Client: The target is the antibiotic biosynthesis monooxygenase from Epibacterium ulvae: MVKEAAIISLFPVEEFFGELLTLIESMLDKTRTFEGCEQACLMRSDDPAEVVIFTLWSSAEAYQTYVDWRIESGGLLTVQGMIEQDIKIKSYQVVA

The starting nanobody, numbered sequentially along its chain, is: EVQLVESGGGLVQAGGSLRLSCVASGITLENRLMAWYRQPPGNERDWVATIYRRSTKYADSVKGRFTVSRDNAKNTLYLQMNSLEPEDTATYYCWDYRTMIWGQGTLVTVSS

Computed backbone of the complex, before any changes:
């Protein structure tokens, strides 16, 4: 099985940075319960402000099942009011 | 039990004003990240405004016309809507980021 990784970049309004981190952390608690989720990391950078989410999945199918669920449950609609730029999302096949 | 109850919606002529209220119970709104969203008929919910402490952010479509505020003593969030246009017609919801709770909504209809 080829593993799948996903990286999401969020660019918060400065004043909302802490609350965005809290919200994303609570969302990742649910993510970690999905079959095939091997790792979920919440990361930050301050200059410039950025929140990065890394998730690692046992397969592309496991990742897609999670993505379908996240979209159906409202996706990232609720972060819209806390960010200054469009969300950047990209997935990768793990080669090593 | 956490509840958010919106009110103040109604029918208004284009160019008019309305003030929406969202009364909270089961939580204290002071220093809480809150938002207003709206759902036009037949469409998805759209973000309108966010408030955290004294910081506010607005969707481009409402900037300069809408103002979000709160009264901590009344545990109430407000949305003042001025210069209303027909495209502002929607059900308006308040949202609490921490509990992820929606209110039941209040309908605003703007006629030309």
């Amino acid at each position: 099985m080829v593993k799948e990784a996903a990286i999401i970049s969020l660019f918060p309004v400065e004043e909302f940075f802490g609350e965005l981190l809290t919200l994303i952390e609570s969302m990742l608690d649910k993510t970690r319960t999905f079959e095939g989720c091997e790792q979920a990391c919440l990361m930050r950078s301050d200059d410039p402000a950025e929140v990065v989410i890394f998730t690692l999945w046992s397969s592309a199918e496991a990742y897609q099942t999670y993505v379908d669920w996240r979209i159906e449950s409202g996706g990232l609609l609720t972060v819209q009011g806390m960010i200054e730029q469009d969300i950047k999302i990209k997935s990768y096949q793990v080669v090593a | 039990e956490v509840q958010l109850v919106e009110s103040g919606g109604g029918l208004v002529q284009a160019g008019g004003s309305l003030r929406l209220s969202c009364v909270a119970s089961g939580i204290t709104l002071e220093n809480r990240l809150m938002a207003w969203y709206r759902q036009p008929p037949g469409n998805e919910r759209d973000w309108v405004a966010t408030i955290y402490r004294r910081s506010t952010k607005y969707a481009d479509s409402v900037k300069g016309r809408f103002t979000v505020s709160r009264d901590n003593a009344k545990n109430t969030l407000y949305l003042q809507m001025n210069s209303l246009e027909p495209e502002d017609t929607a059900t308006y919801y308040c949202w609490d980021y921490r509990t992820m709770i929606w209110g039941q909504g209040t309908l605003v209809t703007v006629s030309s």

Consultant: Every structure and effect on binding here comes from computational prediction rather than measurement.

Client: The first step combines S55A in the binder's CDR2 with M100Q in CDR3. What happens?

Consultant: Predicted affinity is higher, so both enter the running best. Ala55 keeps serine's contact with target Glu15 and adds Phe16, while Gln100 only grazes target Leu23, where methionine packed. Binder Arg45 also reaches target Leu77, and binder Tyr97 reaches target Glu19. Neither substitution can be credited alone.

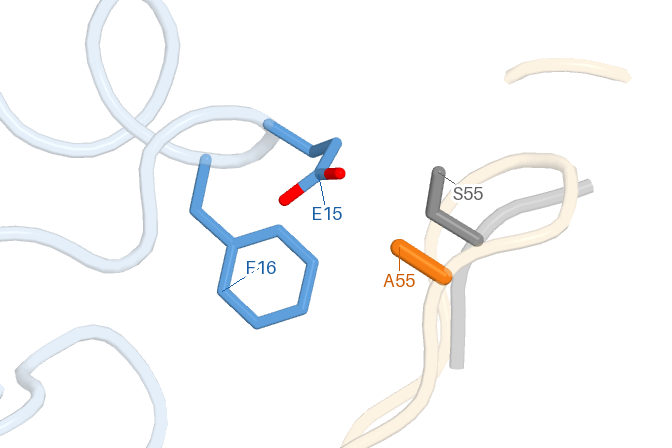
S55A beside target Glu15 and Phe16, with the old side chain gray, the new one orange and target residues blue. Only one of the repeated predictions is pictured each time, with dashes for its possible hydrogen bonds; the text follows the consensus of the predictions, so the two can differ.

Client: What about L33R in CDR1?

Consultant: It is predicted to destabilize the complex. Leu33 rests against target Phe16, Glu19 and Met82, whereas Arg33 meets target Val67 and Ile71 in a different binding arrangement. The original, largely nonpolar patch probably suits leucine better than a long, charged side chain.

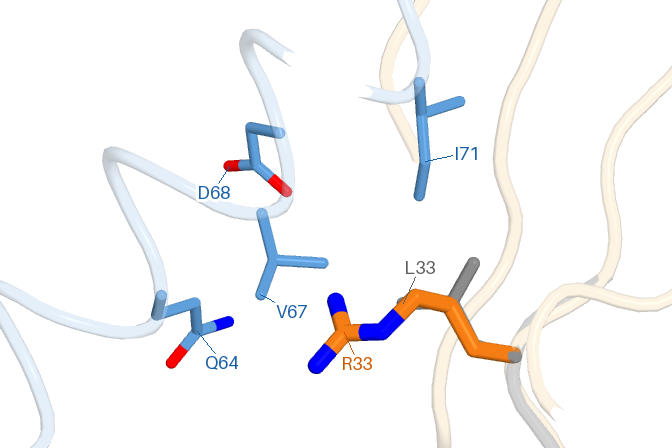
L33R near target Gln64, Val67, Asp68 and Ile71, with the old binder overlaid on the new pose.

Client: And L33T?

Consultant: Predicted affinity is far lower, and the binder cannot be placed reliably. Shorter and more polar, threonine may fail to cover target Phe16 and Met82 as leucine does.

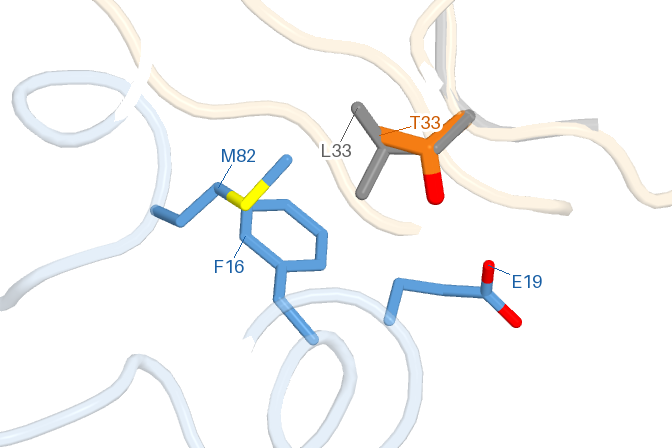
L33T overlaid on the earlier pose, beside target Phe16, Glu19 and Met82.

Client: How does W95H in CDR3 fare?

Consultant: Predicted affinity is about the same, and Trp95 stays. Tryptophan contacts target Thr78 and Met82, while histidine only brushes Thr78. Binder Tyr37 and Tyr97 pick up contacts with that threonine, which may compensate.

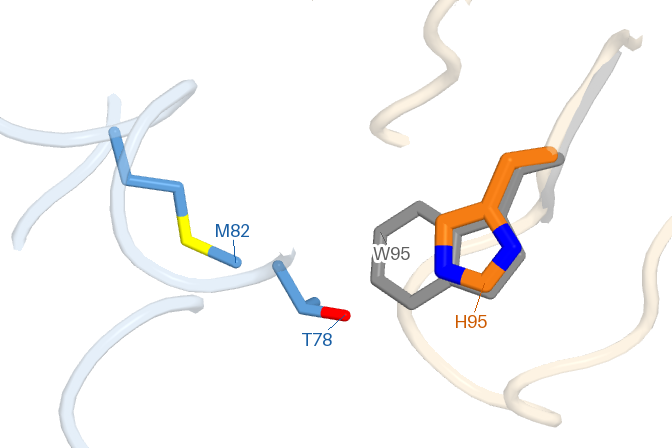
W95H with target Thr78 and Met82.

Client: What does Y52W in CDR2 do?

Consultant: It is predicted to destabilize the complex greatly. Tyr52 lies against target Phe16 and Glu19, but with tryptophan no dependable arrangement emerges. The larger ring may not fit there.

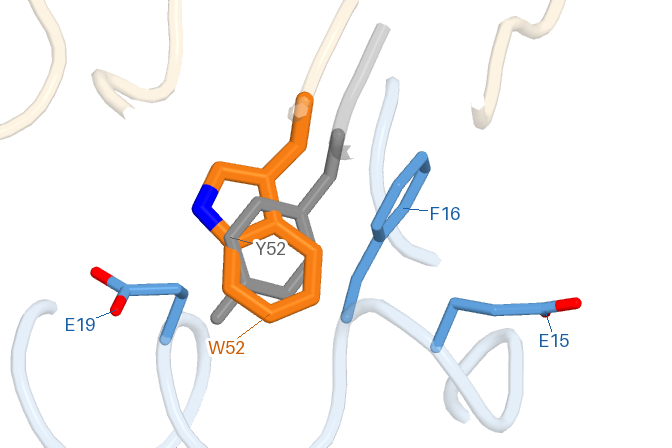
Y52W with target Glu15, Phe16 and Glu19.

Client: Back in CDR1, what about L33Q?

Consultant: Predicted affinity is much lower, and the binder's placement becomes uncertain. Glutamine has enough length, but its polar amide is plausibly a poor replacement for leucine against target Phe16 and Met82.

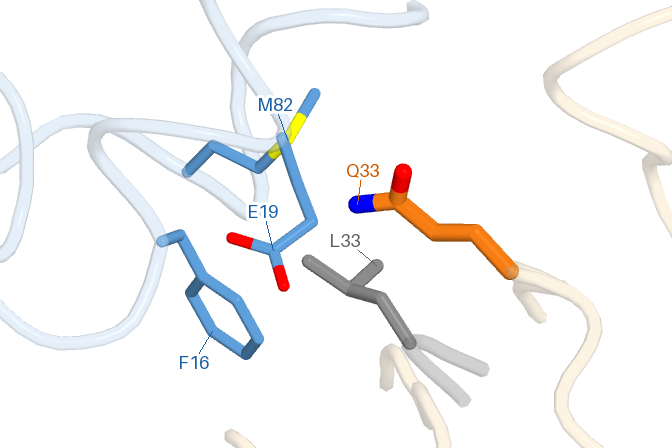
L33Q with target Phe16, Glu19 and Met82.

Client: The next step pairs T50N in CDR2 with W95N in CDR3.

Consultant: Together they give far lower predicted affinity. Asn50 retains threonine's packing on target Phe16 and its hydrogen bond to the Gly81 backbone. Asn95 loses tryptophan's contacts with target Thr78 and Met82, and the framework's hold on target Leu77 loosens. Losing the ring may be the larger cost, though the pair cannot establish that.

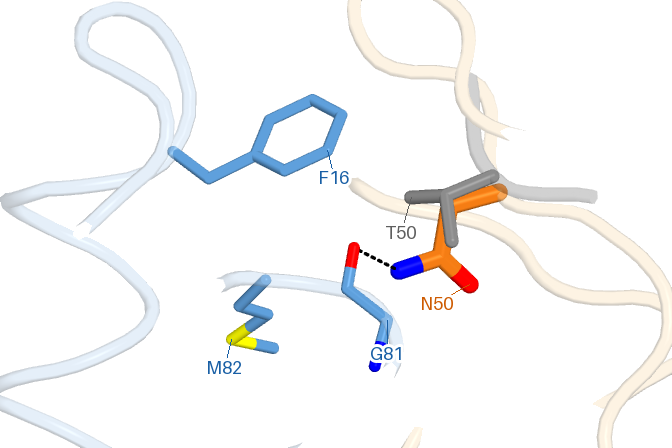
T50N with target Phe16, Gly81 and Met82.

Client: And L33Y in CDR1 with Y97K in CDR3?

Consultant: The pair is predicted to destabilize the complex severely, leaving no trustworthy placement. It replaces both Leu33 and a tyrosine that packs against target Glu19, Leu23 and Met82, so either change could be responsible.

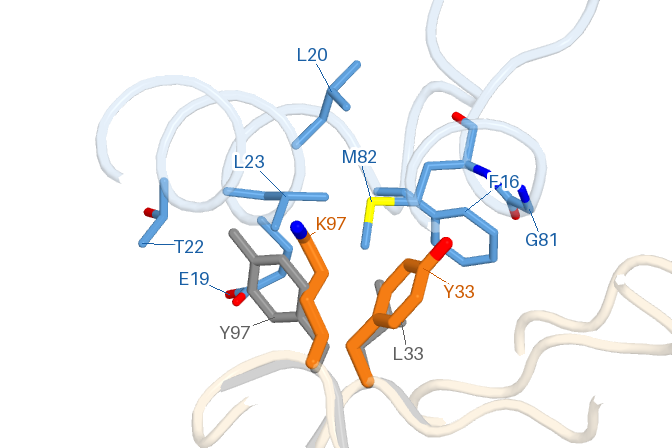
Y97K and L33Y overlaid on the earlier pose, near target Phe16, Glu19, Leu23 and Met82.

Client: What comes of R32H in CDR1?

Consultant: Predicted affinity is higher, and His32 joins the running best. Neither residue touches the target consistently, so direct contacts do not explain the gain. Elsewhere, binder Tyr37 and Tyr97 gain hydrogen bonds to the backbone of target Thr78, and Tyr97 leaves target Glu19.

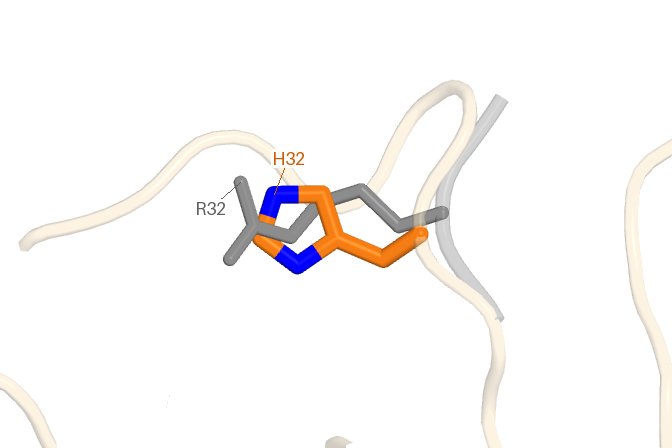
R32H, with no target residue close enough to draw.

Client: How about K57L in CDR2 with Q100L in CDR3?

Consultant: Predicted affinity is far lower, with no reliable binding arrangement. In the running best, Lys57 contacts target Val13 and Gln100 hydrogen-bonds to target Ser26. Leucine side chains cannot form hydrogen bonds, which may matter, but the two effects are not separated.

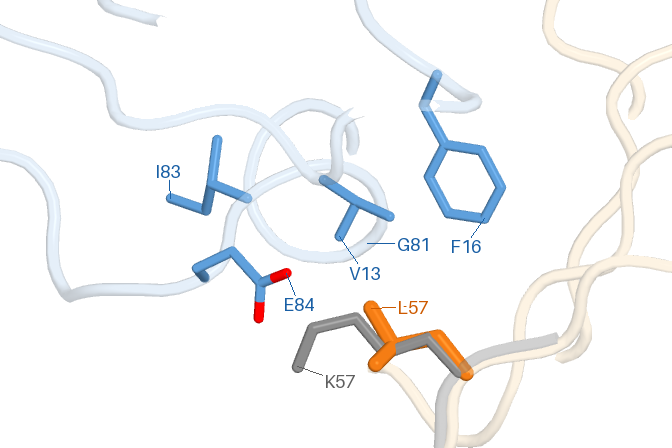
K57L overlaid on the earlier pose, near target Val13, Phe16, Ile83 and Glu84.

Client: What if CDR2 takes both Y52H and K57R?

Consultant: That is predicted to destabilize the complex. His52 keeps tyrosine's packing partners and hydrogen-bonds to target Glu19, while Arg57 adds bonds to the target backbone at Gly81 and Ile83. However, binder Thr50 and Tyr97 lose their bonds to the target backbone. New hydrogen bonds need not bring a net gain.

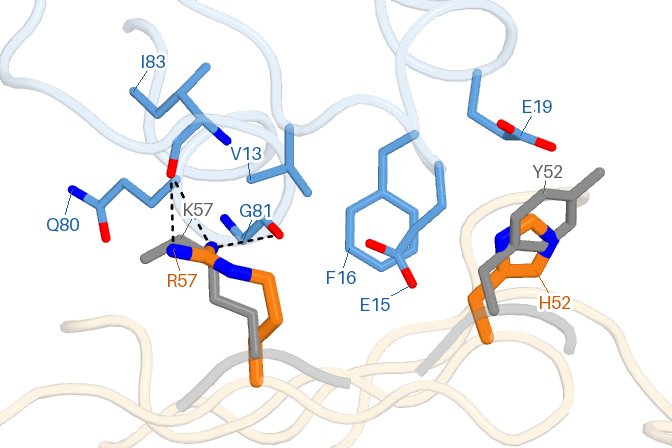
K57R and Y52H with target Val13, Phe16, Glu19, Gly81 and Ile83.

Client: And L33V in CDR1 with A55V in CDR2?

Consultant: Predicted affinity is lower. Val33 touches the same target residues as leucine, and Val55 adds target Phe16. Meanwhile, binder Tyr52 shifts from target Glu19 to Glu15, and binder Arg45 leaves target Leu77. Either valine might disturb the fit.

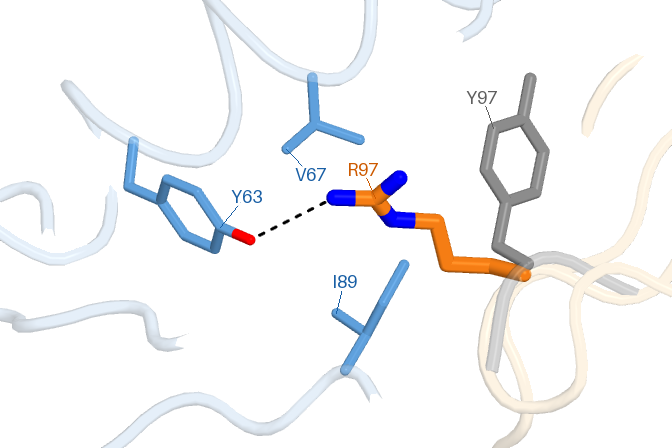
Y97R near target Tyr63, Val67 and Ile89, with the old binder overlaid on the new pose.

Client: Just before that valine pair comes a step with Y52R in CDR2 and Y97R in CDR3, made from the same running best. How does it compare?

Consultant: Its predicted affinity is far lower than that of the running best, a larger drop than the valines cause. The binder moves: Arg52 meets target Gln64 and forms a salt bridge with Asp68, while Arg97 contacts target Tyr63, Val67 and Ile89. Trading both rings for positive charges may disfavor the original site, which the valine pair retains.

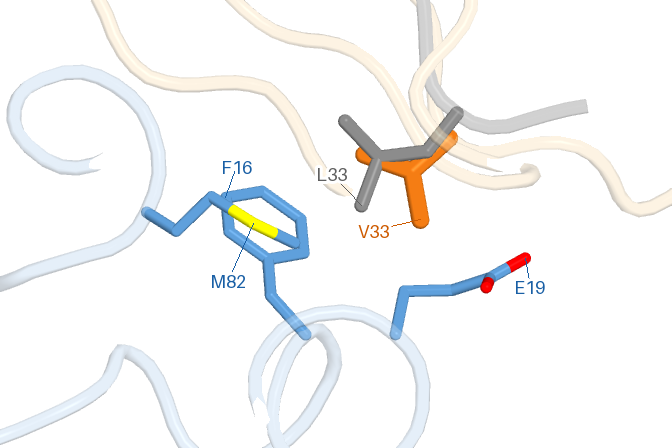
L33V with target Phe16, Glu19 and Met82.

Client: What does Y97N do alone?

Consultant: It is predicted to stabilize the complex and enters the running best. Asn97 gives up tyrosine's contacts with target Leu23 and Thr78, keeps Met82, and hydrogen-bonds to both the side chain and backbone of Glu19. Binder Trp95 also regains target Met82. A compact amide seems to suit this polar spot while leaving room for the tryptophan.

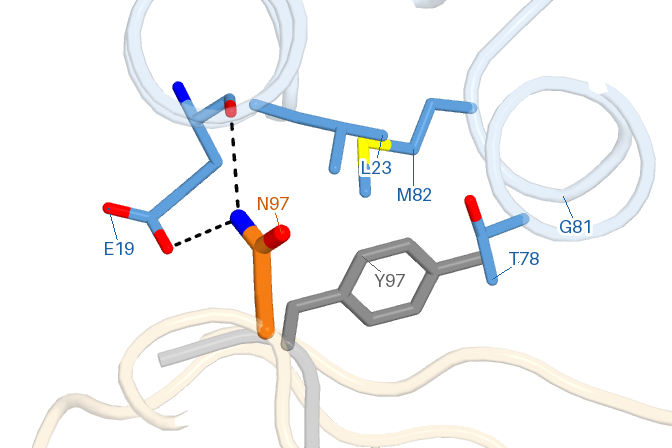
Y97N with target Glu19, Leu23, Thr78 and Met82.

Client: What about L33I?

Consultant: Predicted affinity is far lower. Isoleucine still touches target Phe16, Glu19 and Met82, so the contacts do not explain the loss. Its branch sits closer to the backbone than leucine's, suggesting that shape matters as well as hydrophobicity.

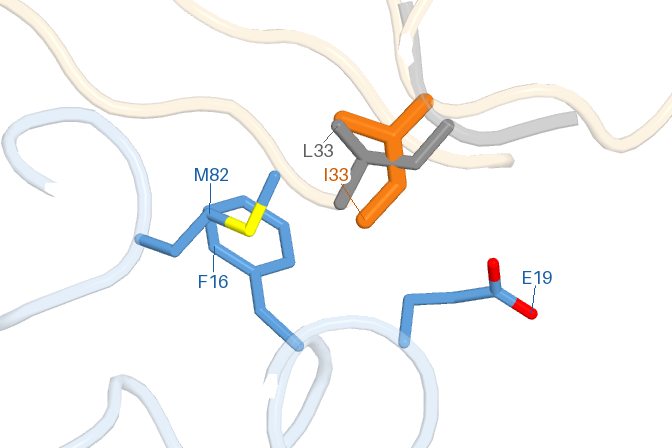
L33I with target Phe16, Glu19 and Met82.

Client: And K57R by itself?

Consultant: Predicted affinity is essentially unchanged, so Lys57 stays. Both long, positive side chains lie against target Val13 and Phe16 and hydrogen-bond to the Ile83 backbone.

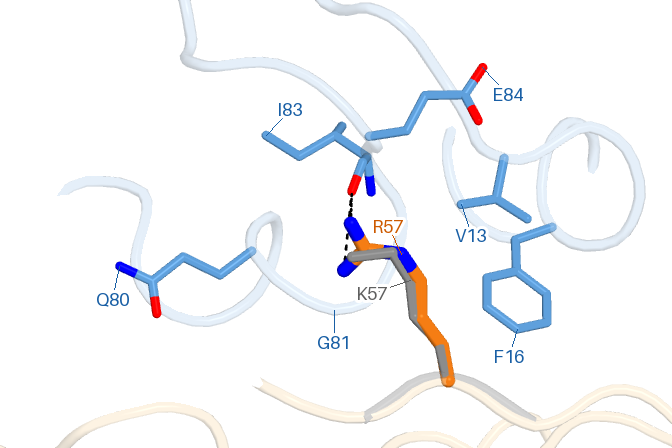
K57R with target Val13, Phe16, Ile83 and Glu84.

Client: What does E30D in CDR1 change?

Consultant: It makes little difference to predicted affinity and is not kept. Neither acidic residue makes a lasting target contact.

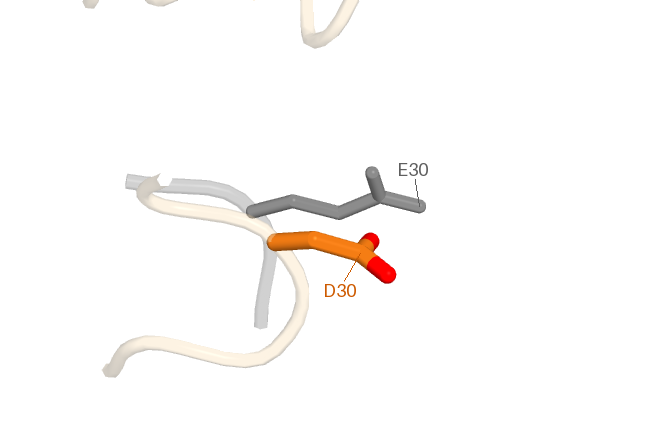
E30D, with no target residue near enough to show.

Client: Which design is best overall?

Consultant: The one carrying R32H, S55A, Y97N and M100Q, with a confidently modelled interface and far higher predicted affinity than the start: EVQLVESGGGLVQAGGSLRLSCVASGITLENHLMAWYRQPPGNERDWVATIYRRATKYADSVKGRFTVSRDNAKNTLYLQMNSLEPEDTATYYCWDNRTQIWGQGTLVTVSS

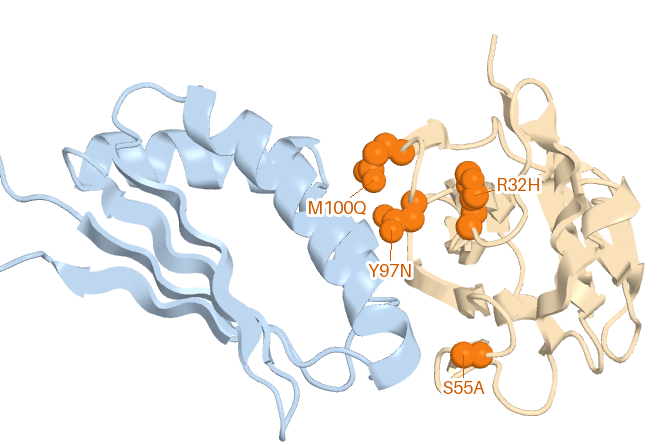
The final complex, with the target pale blue, the binder pale orange and side chains that differ from the start as orange spheres.

Client: So what does this target want from a binder?

Consultant: The predictions favor close nonpolar packing around target Phe16 and Met82, bordered by hydrogen bonds. Binder Leu33 is the clearest preference, since every replacement tried, alone or paired, lowers predicted affinity. On the binder, they also favor tyrosine at 52, a ring at 95, a small amide at 97 to engage target Glu19, and lysine or arginine at 57. Binder Tyr37 and Thr50 bond to the target backbone at Leu77 and Gly81, respectively. His32 helps without direct contact, while Ala55 and Gln100 are supported only as a pair.

The predictions disfavor changing Leu33 even to isoleucine, enlarging 52 to tryptophan, and the paired changes to arginine at 52 and 97, asparagine at 50 and 95, or leucine at 57 and 100.